Shaping a nanobody against a Bacillota carrier domain

The target is a carrier domain-containing protein from Bacillota, possibly one domain of a longer chain.

Target sequence: MSITKDDIRALLREICEDDSIYDDDYDLIESGLMDSYAVMELFSRLEDMGYDLQPTRIDRNKLRTISGIAELLGATDR

Starting nanobody: QVQLQESGGGLVQAGGSLRLSCTTSGLTSSIEAISWFRQAPGEEREFVGAIIIEFGRADYADSVKGRFTISRDNAKNTFYLQMNSLKTEDTAVYYCAAFRGFLDVREDEVDYWGQGTQVTVSS

The predicted pose of the binder on its target:
Amino acid sequence: MSITKDDIRALLREICEDDSIYDDDYDLIESGLMDSYAVMELFSRLEDMGYDLQPTRIDRNKLRTISGIAELLGATDR
Amino acid sequence: QVQLQESGGGLVQAGGSLRLSCTTSGLTSSIEAISWFRQAPGEEREFVGAIIIEFGRADYADSVKGRFTISRDNAKNTFYLQMNSLKTEDTAVYYCAAFRGFLDVREDEVDYWGQGTQVTVSS
Repeated sequence: MSITKDDIRALLREICEDDSIYDDDYDLIESGLMDSYAVMELFSRLEDMGYDLQPTRIDRNKLRTISGIAELLGATDR
Repeated sequence: QVQLQESGGGLVQAGGSLRLSCTTSGLTSSIEAISWFRQAPGEEREFVGAIIIEFGRADYADSVKGRFTISRDNAKNTFYLQMNSLKTEDTAVYYCAAFRGFLDVREDEVDYWGQGTQVTVSS
């Protein structure tokens, strides 16, 4: 299963209800967009797409940016 | 302040079951995860599993997945580690720990530790 940065961006815009998410290196954690609800909803959506993720085992810094999330999913998508 | 107290440890034969308790006091909304770690003599402390409090989601180390289950009581002040199909390599002091987040719950990021409870699995 392959996901793009645009797919990730679209998911985040929907989950965070924020149309301004454009920059791949925007800090989603410092901005307050990636709160605990948003993280868990993101993981739920990704698990429905076939990814096997354990939130408590994932490097928090990978979730800081769209680029980090893309890298995480490429590394965990065999 | 946040305090954690483990109980329920003891001696059990291999193949047996044991339930540990982590009784909490002073939990604030900033505490998002409760986890279990264990340390065998001469070994480093290792992650066993964690529960994300708000969502009830639990993650486990591969070595215990399918055998151990983390849960919370209805009163929400006690967390359990149900250990089934115990093996001699499960022998360790078991600790519960509290975290202000739930991502990457690492030993060196623990905000509060319990005192530990000894589990000994005999063959």

The site on the target combines helical residues, including S36, Y37, V39, M40, F43, E47 and L63, with a loop running from D52 to D59. The binder meets it mainly through CDR2 and CDR3. Numbering is sequential along each chain rather than by an antibody scheme, and every replacement is in the binder. All structures and binding outcomes here come from computation, not measurement.

The starting design is the first running best. Binder F55 and F102 both touch target S36 and M40, while binder R57 forms a salt bridge with target E47. Assume F55Y+R57P+F102G were introduced. Is binding predicted to drop? Yes, sharply, and no reliable bound arrangement emerges. Proline cannot make the salt bridge and glycine has no ring to bury, but the blame cannot be divided among the three replacements.

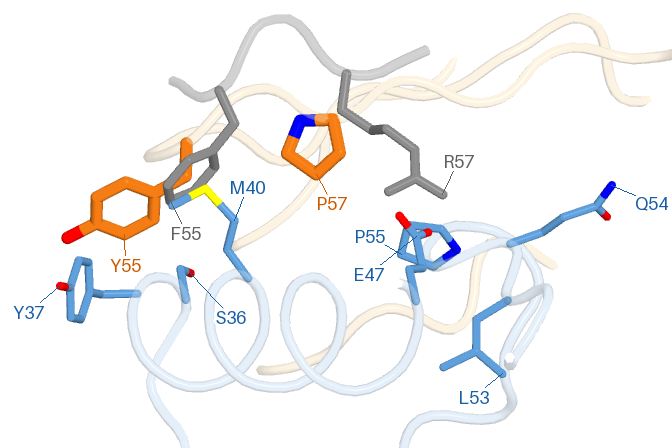
F55Y and R57P near target M40, E47 and P55, with old side chains gray, new ones orange and target residues blue. Only one of the repeated predictions is pictured each time, with dashes for its possible hydrogen bonds; the text counts only contacts that most of the models share.

Binder F102, in CDR3, lies against target S36, V39, M40 and P55. Judge the F102Y variant: does predicted binding drop? No, it holds about steady, and F102 stays. Tyrosine keeps those contacts and adds hydrogen bonds to the backbone of target S36 and M40. These may only repay the cost of taking a hydroxyl out of water.

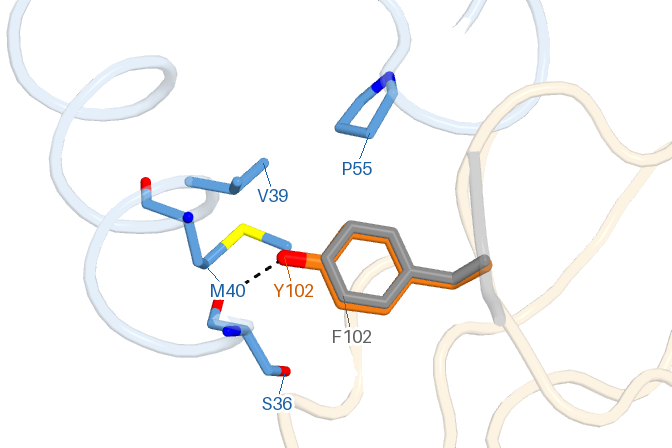
F102Y with target S36, V39, M40 and P55.

Binder D104, also in CDR3, pairs its backbone with that of target T56 and I58, and its charge sits near the like charge of target D59. If D104E were adopted, would it be worth keeping? Not especially; predicted binding barely changes, so it is set aside. A backbone bond to target P55 appears, but the like charges remain close. Contacts made through the backbone probably care little about one extra side-chain carbon.

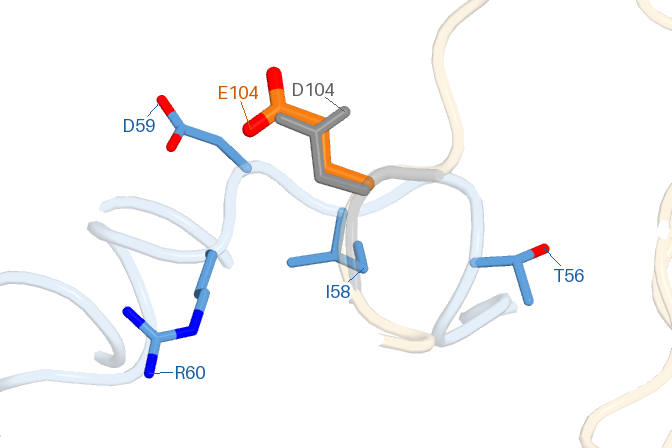
D104E with target T56, I58, D59 and R60.

On either side of binder D104, L103 touches target P55, R60 and L63, and V105 bonds to the backbone of target T56. Is L103P+D104G+V105L predicted to be the better binder? No, it is predicted to be far worse, with no dependable placement on the target. A rigid proline beside a flexible glycine could disrupt the backbone pairing, though no replacement is isolated here.

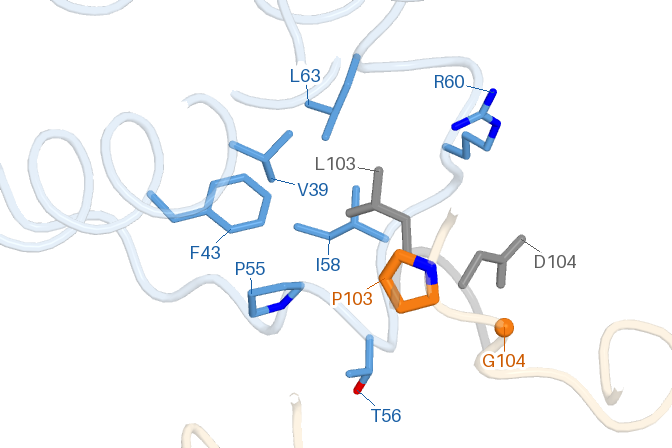
L103P and D104G, laid onto the earlier design's pose, near target P55, T56, I58 and L63.

In CDR2, binder I52 touches target M40, P55 and T56, and binder F55 touches target S36, Y37 and M40. Binder D104 runs along the target loop. Following I52T+F55I+D104W, how does the design compare with the running best? It is predicted to bind far worse, and its position becomes uncertain. Shrinking both CDR2 side chains may uncover target M40, or tryptophan may crowd the loop.

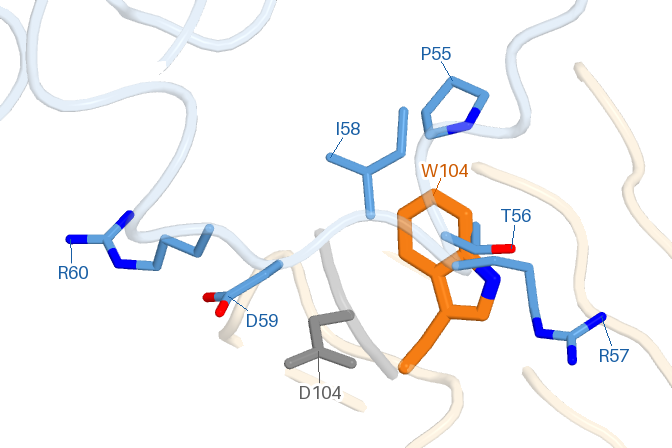
D104W, laid onto the earlier design's pose, along target residues P55 to R60.

Binder L103 rests among target P55, R60 and L63. How is predicted binding affected by L103M? Positively, and this design becomes the running best. Methionine gives up target P55, keeps R60 and L63, and reaches F43 and I58. Its longer side chain seems to fill this largely hydrophobic pocket more fully.

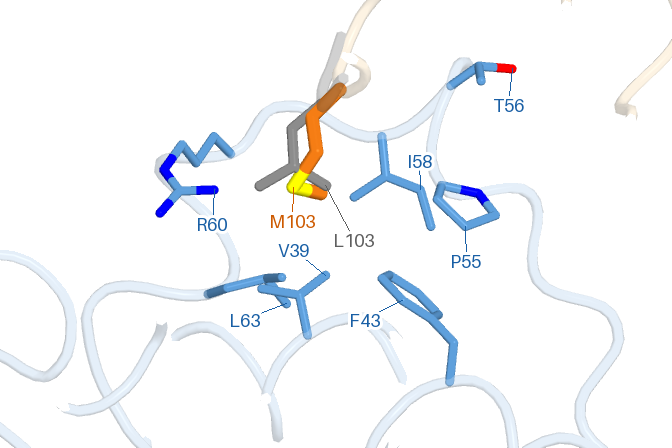
L103M with target F43, P55, I58, R60 and L63.

Binder V105 touches target T56 and shares a backbone hydrogen bond with it. Assume V105L were introduced alone. Is binding predicted to drop? No, it is predicted to rise, so L105 joins M103 in the running best. Leucine has the same partner as valine, which leaves the gain without a direct explanation. The loop may settle differently: binder M103 and D104 gain contacts with target P55, while binder A50 leaves target T56 and binder I52 leaves P55.

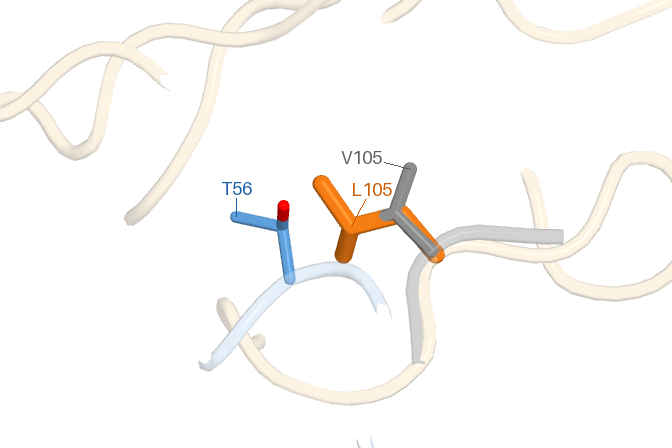
V105L beside target T56.

Binder D59, in CDR2, touches target Q54 and hydrogen-bonds to target T56, including its backbone. Judge the D59L variant: does predicted binding drop? Yes, steeply, and no trustworthy complex forms. Leucine is similar in shape to aspartate but has neither its charge nor its hydrogen-bonding oxygens, so it probably suits this polar spot poorly.

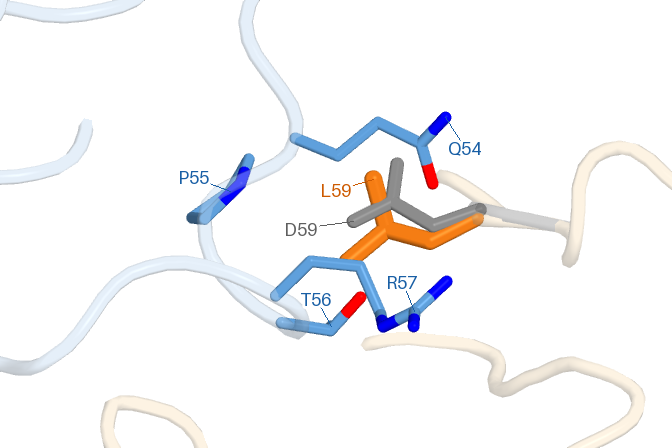
D59L, laid onto the earlier design's pose, near target Q54, P55, T56 and R57.

Binder I52 now touches target M40 and T56, while binder D104 and L105 both bond to the T56 backbone. If I52N+D104E+L105A were adopted, would it be worth keeping? No, predicted binding declines greatly, with no settled arrangement. Since D104E alone was neutral earlier, the likelier cause is lost hydrophobic cover around target T56, from either of the other replacements or both.

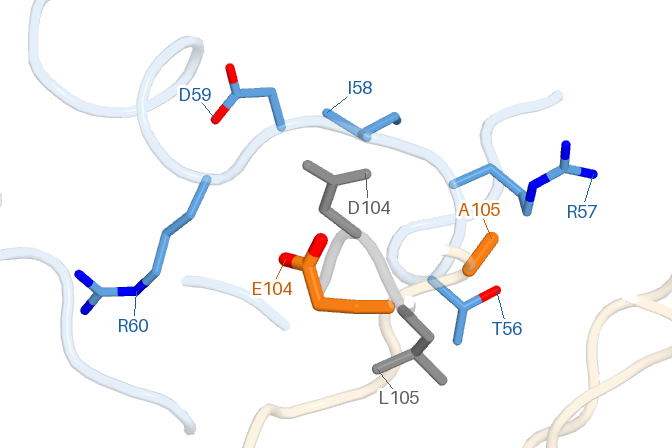
D104E and L105A, laid onto the earlier design's pose, near target T56, I58 and D59.

Return to binder D59 and its hydrogen bonds to target T56. Is D59N predicted to be the better binder? No, it is predicted to be far worse. Asparagine keeps the same local contacts, yet elsewhere binder E54 and F55 lose target Y37, and binder R57 loses target P55. Together with the leucine result, this suggests that the negative charge matters, perhaps because target R57 is nearby.

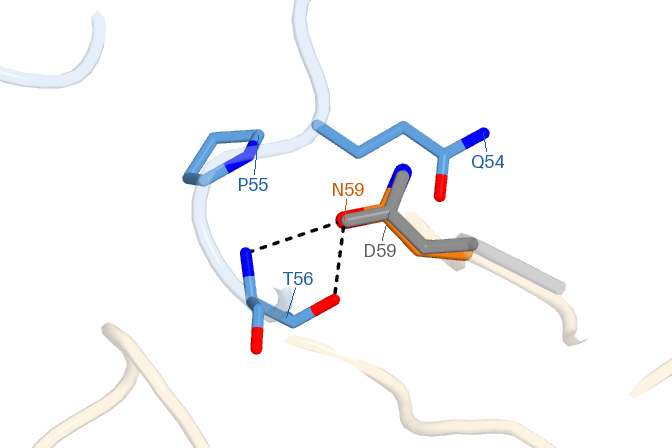
D59N with target Q54, P55 and T56.

Binder F55 lies against target Y37 and M40, and binder D104 and L105 line the target loop at T56. Following F55D+D104E+L105H, how does the design compare with the running best? Its predicted binding is much poorer, and it cannot be placed with confidence. Two hydrophobic side chains become polar, and aspartate seems a poor partner for target M40, but their separate effects are unknown.

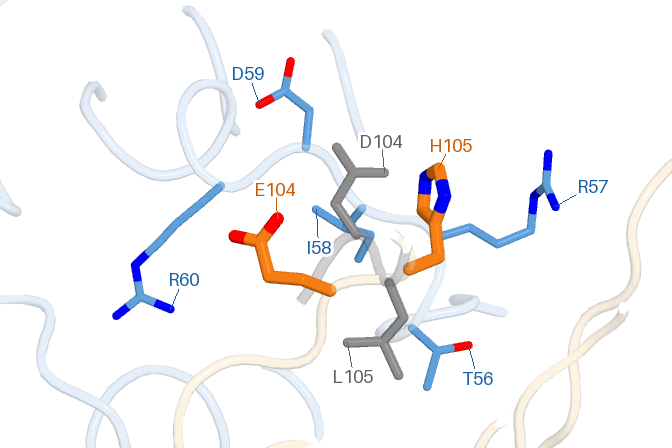
D104E and L105H near target T56, R57, I58 and D59.

Binder A58, in CDR2, has no steady target contact. Binder M103 sits among target F43, P55, I58, R60 and L63, and binder D104 pairs with the loop backbone. How is predicted binding affected by A58T+M103F+D104E? Positively, and all three enter the running best. Binder T58 just grazes target Q54, F103 trades target F43 and I58 for V39, and E104 keeps the aspartate's contacts. Target R57 leaves binder F47 and gains a salt bridge to binder D59 and a hydrogen bond to the backbone of binder Y60. Binder D59 loosens its contact with target T56, and binder R57 gains a bond to target Q54. This rearranged polar network may contribute, but no single replacement can be credited.

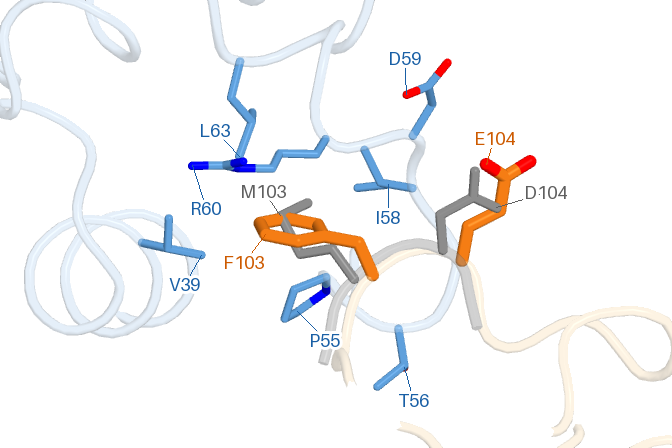
M103F and D104E with target V39, P55, I58, D59, R60 and L63.

Binder I52 still bridges target M40 and T56. Assume I52L were introduced. Is binding predicted to drop? Yes, by a wide margin. Leucine keeps target M40 but loses T56, and binder R57 also slips off M40; small gains elsewhere do not compensate. The two side chains are isomers, so the position appears to depend on shape as well as hydrophobicity.

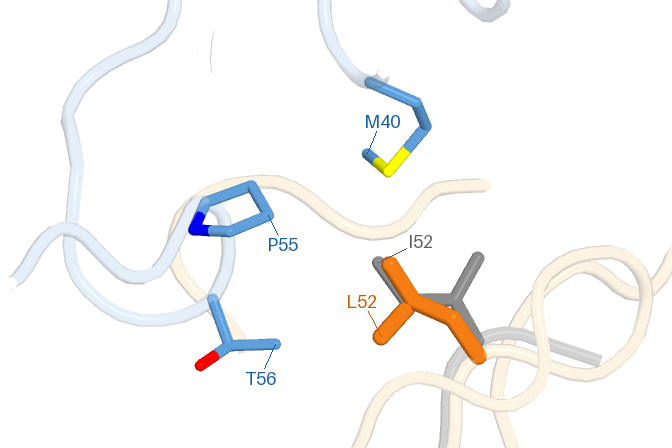
I52L with target M40, P55 and T56.

Binder E54 hydrogen-bonds to target Y37, binder D59 engages target T56 and R57, and binder F103 touches target V39, P55, R60 and L63. Judge the E54T+D59L+F103L variant: does predicted binding drop? Yes, it falls a long way, leaving no credible bound structure. D59L alone did as much earlier and may suffice here, so little is learned about the other two.

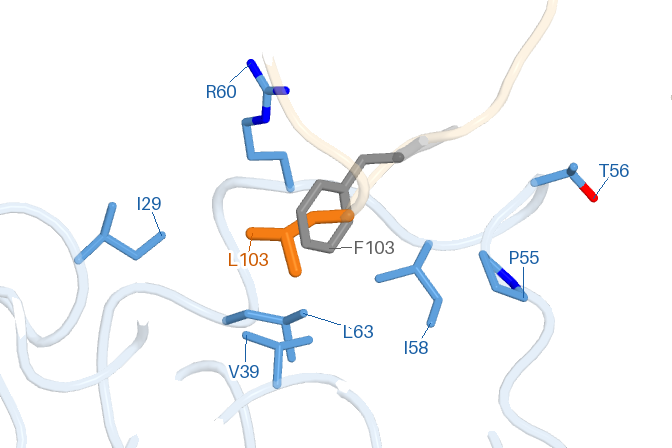
F103L with target V39, P55, I58, R60 and L63.

Binder R57 stretches across target M40 and P55, forms its salt bridge with target E47 and hydrogen-bonds to target Q54. If R57T were adopted, would it be worth keeping? No, predicted binding declines severely. Only the contact with target M40 survives. Threonine is short and uncharged, and presumably cannot reach the polar partners.

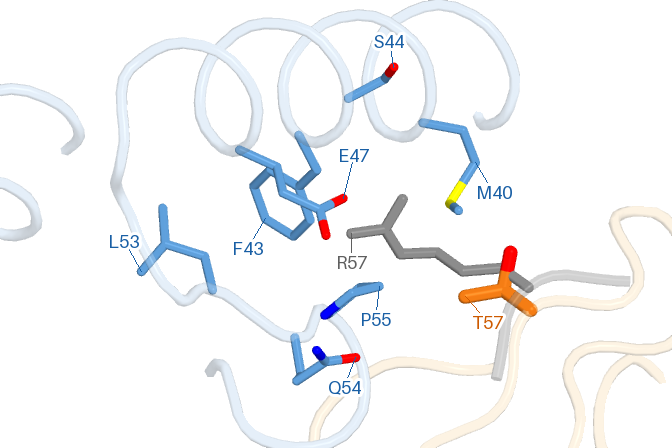
R57T with target M40, E47, Q54 and P55.

Binder F103 occupies the pocket lined by target V39, P55, R60 and L63. Is F103L alone predicted to be the better binder? No, it is predicted to be worse. Leucine touches the same residues, but some older contacts return while the newer bonds to target R57 and Q54 disappear. The ring may fill the pocket better and help position CDR2, consistent with methionine also outdoing leucine here.

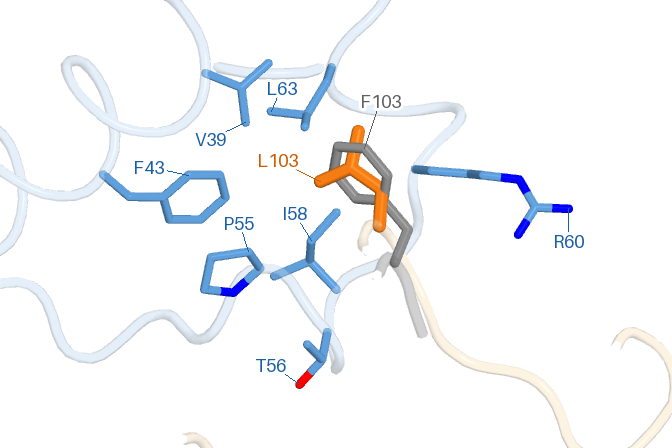
F103L with target V39, F43, P55, R60 and L63.

Consider again binder R57, with its contacts to target M40, E47, Q54 and P55. Following R57I, how does the design compare with the running best? It is predicted to bind far worse. Like threonine, isoleucine retains only target M40. Binder I52 also loses M40, and binder E104 loses its bond to target P55. Hydrophobic bulk appears to be no substitute for arginine's reach and charge.

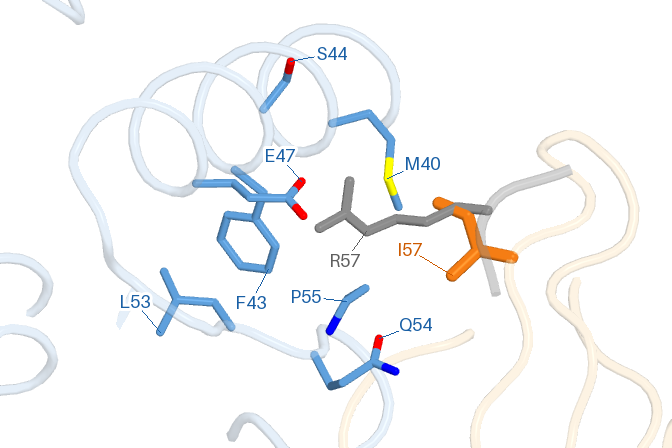
R57I with target M40, E47, Q54 and P55.

The best design overall carries A58T+L103F+D104E+V105L. It has a confidently modelled interface and is predicted to bind far better than the start.

Final sequence: QVQLQESGGGLVQAGGSLRLSCTTSGLTSSIEAISWFRQAPGEEREFVGAIIIEFGRTDYADSVKGRFTISRDNAKNTFYLQMNSLKTEDTAVYYCAAFRGFFELREDEVDYWGQGTQVTVSS

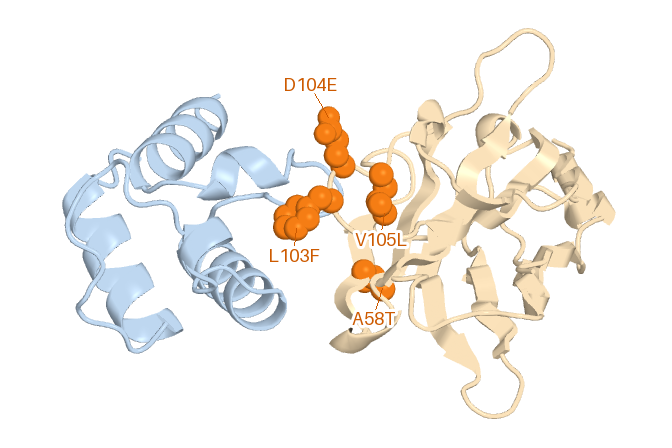
The final complex, with the target pale blue, the binder pale orange and side chains that differ from the start as orange spheres.

Against this target, the predictions favor a hydrophobic core flanked by well-placed charges. In CDR3, binder position 103 does better with methionine or phenylalanine than with leucine in the pocket by target P55, R60 and L63. Position 102 accepts phenylalanine or tyrosine over target V39 and M40. Positions 104 and 105 pair with the target loop's backbone, with either acidic residue tolerated at 104 and leucine preferred to valine at 105.

In CDR2, the predictions favor isoleucine at binder position 52 between target M40 and T56, arginine at 57 facing target E47, and aspartate at 59 beside target T56 and R57. Binder F55 covers target Y37 and M40, though it is never replaced alone. The clearest things to avoid are removing the charge at 57 or 59 and reshaping 52. Combinations that put proline and glycine into CDR3, or polar residues at hydrophobic contacts, are also predicted to bind poorly.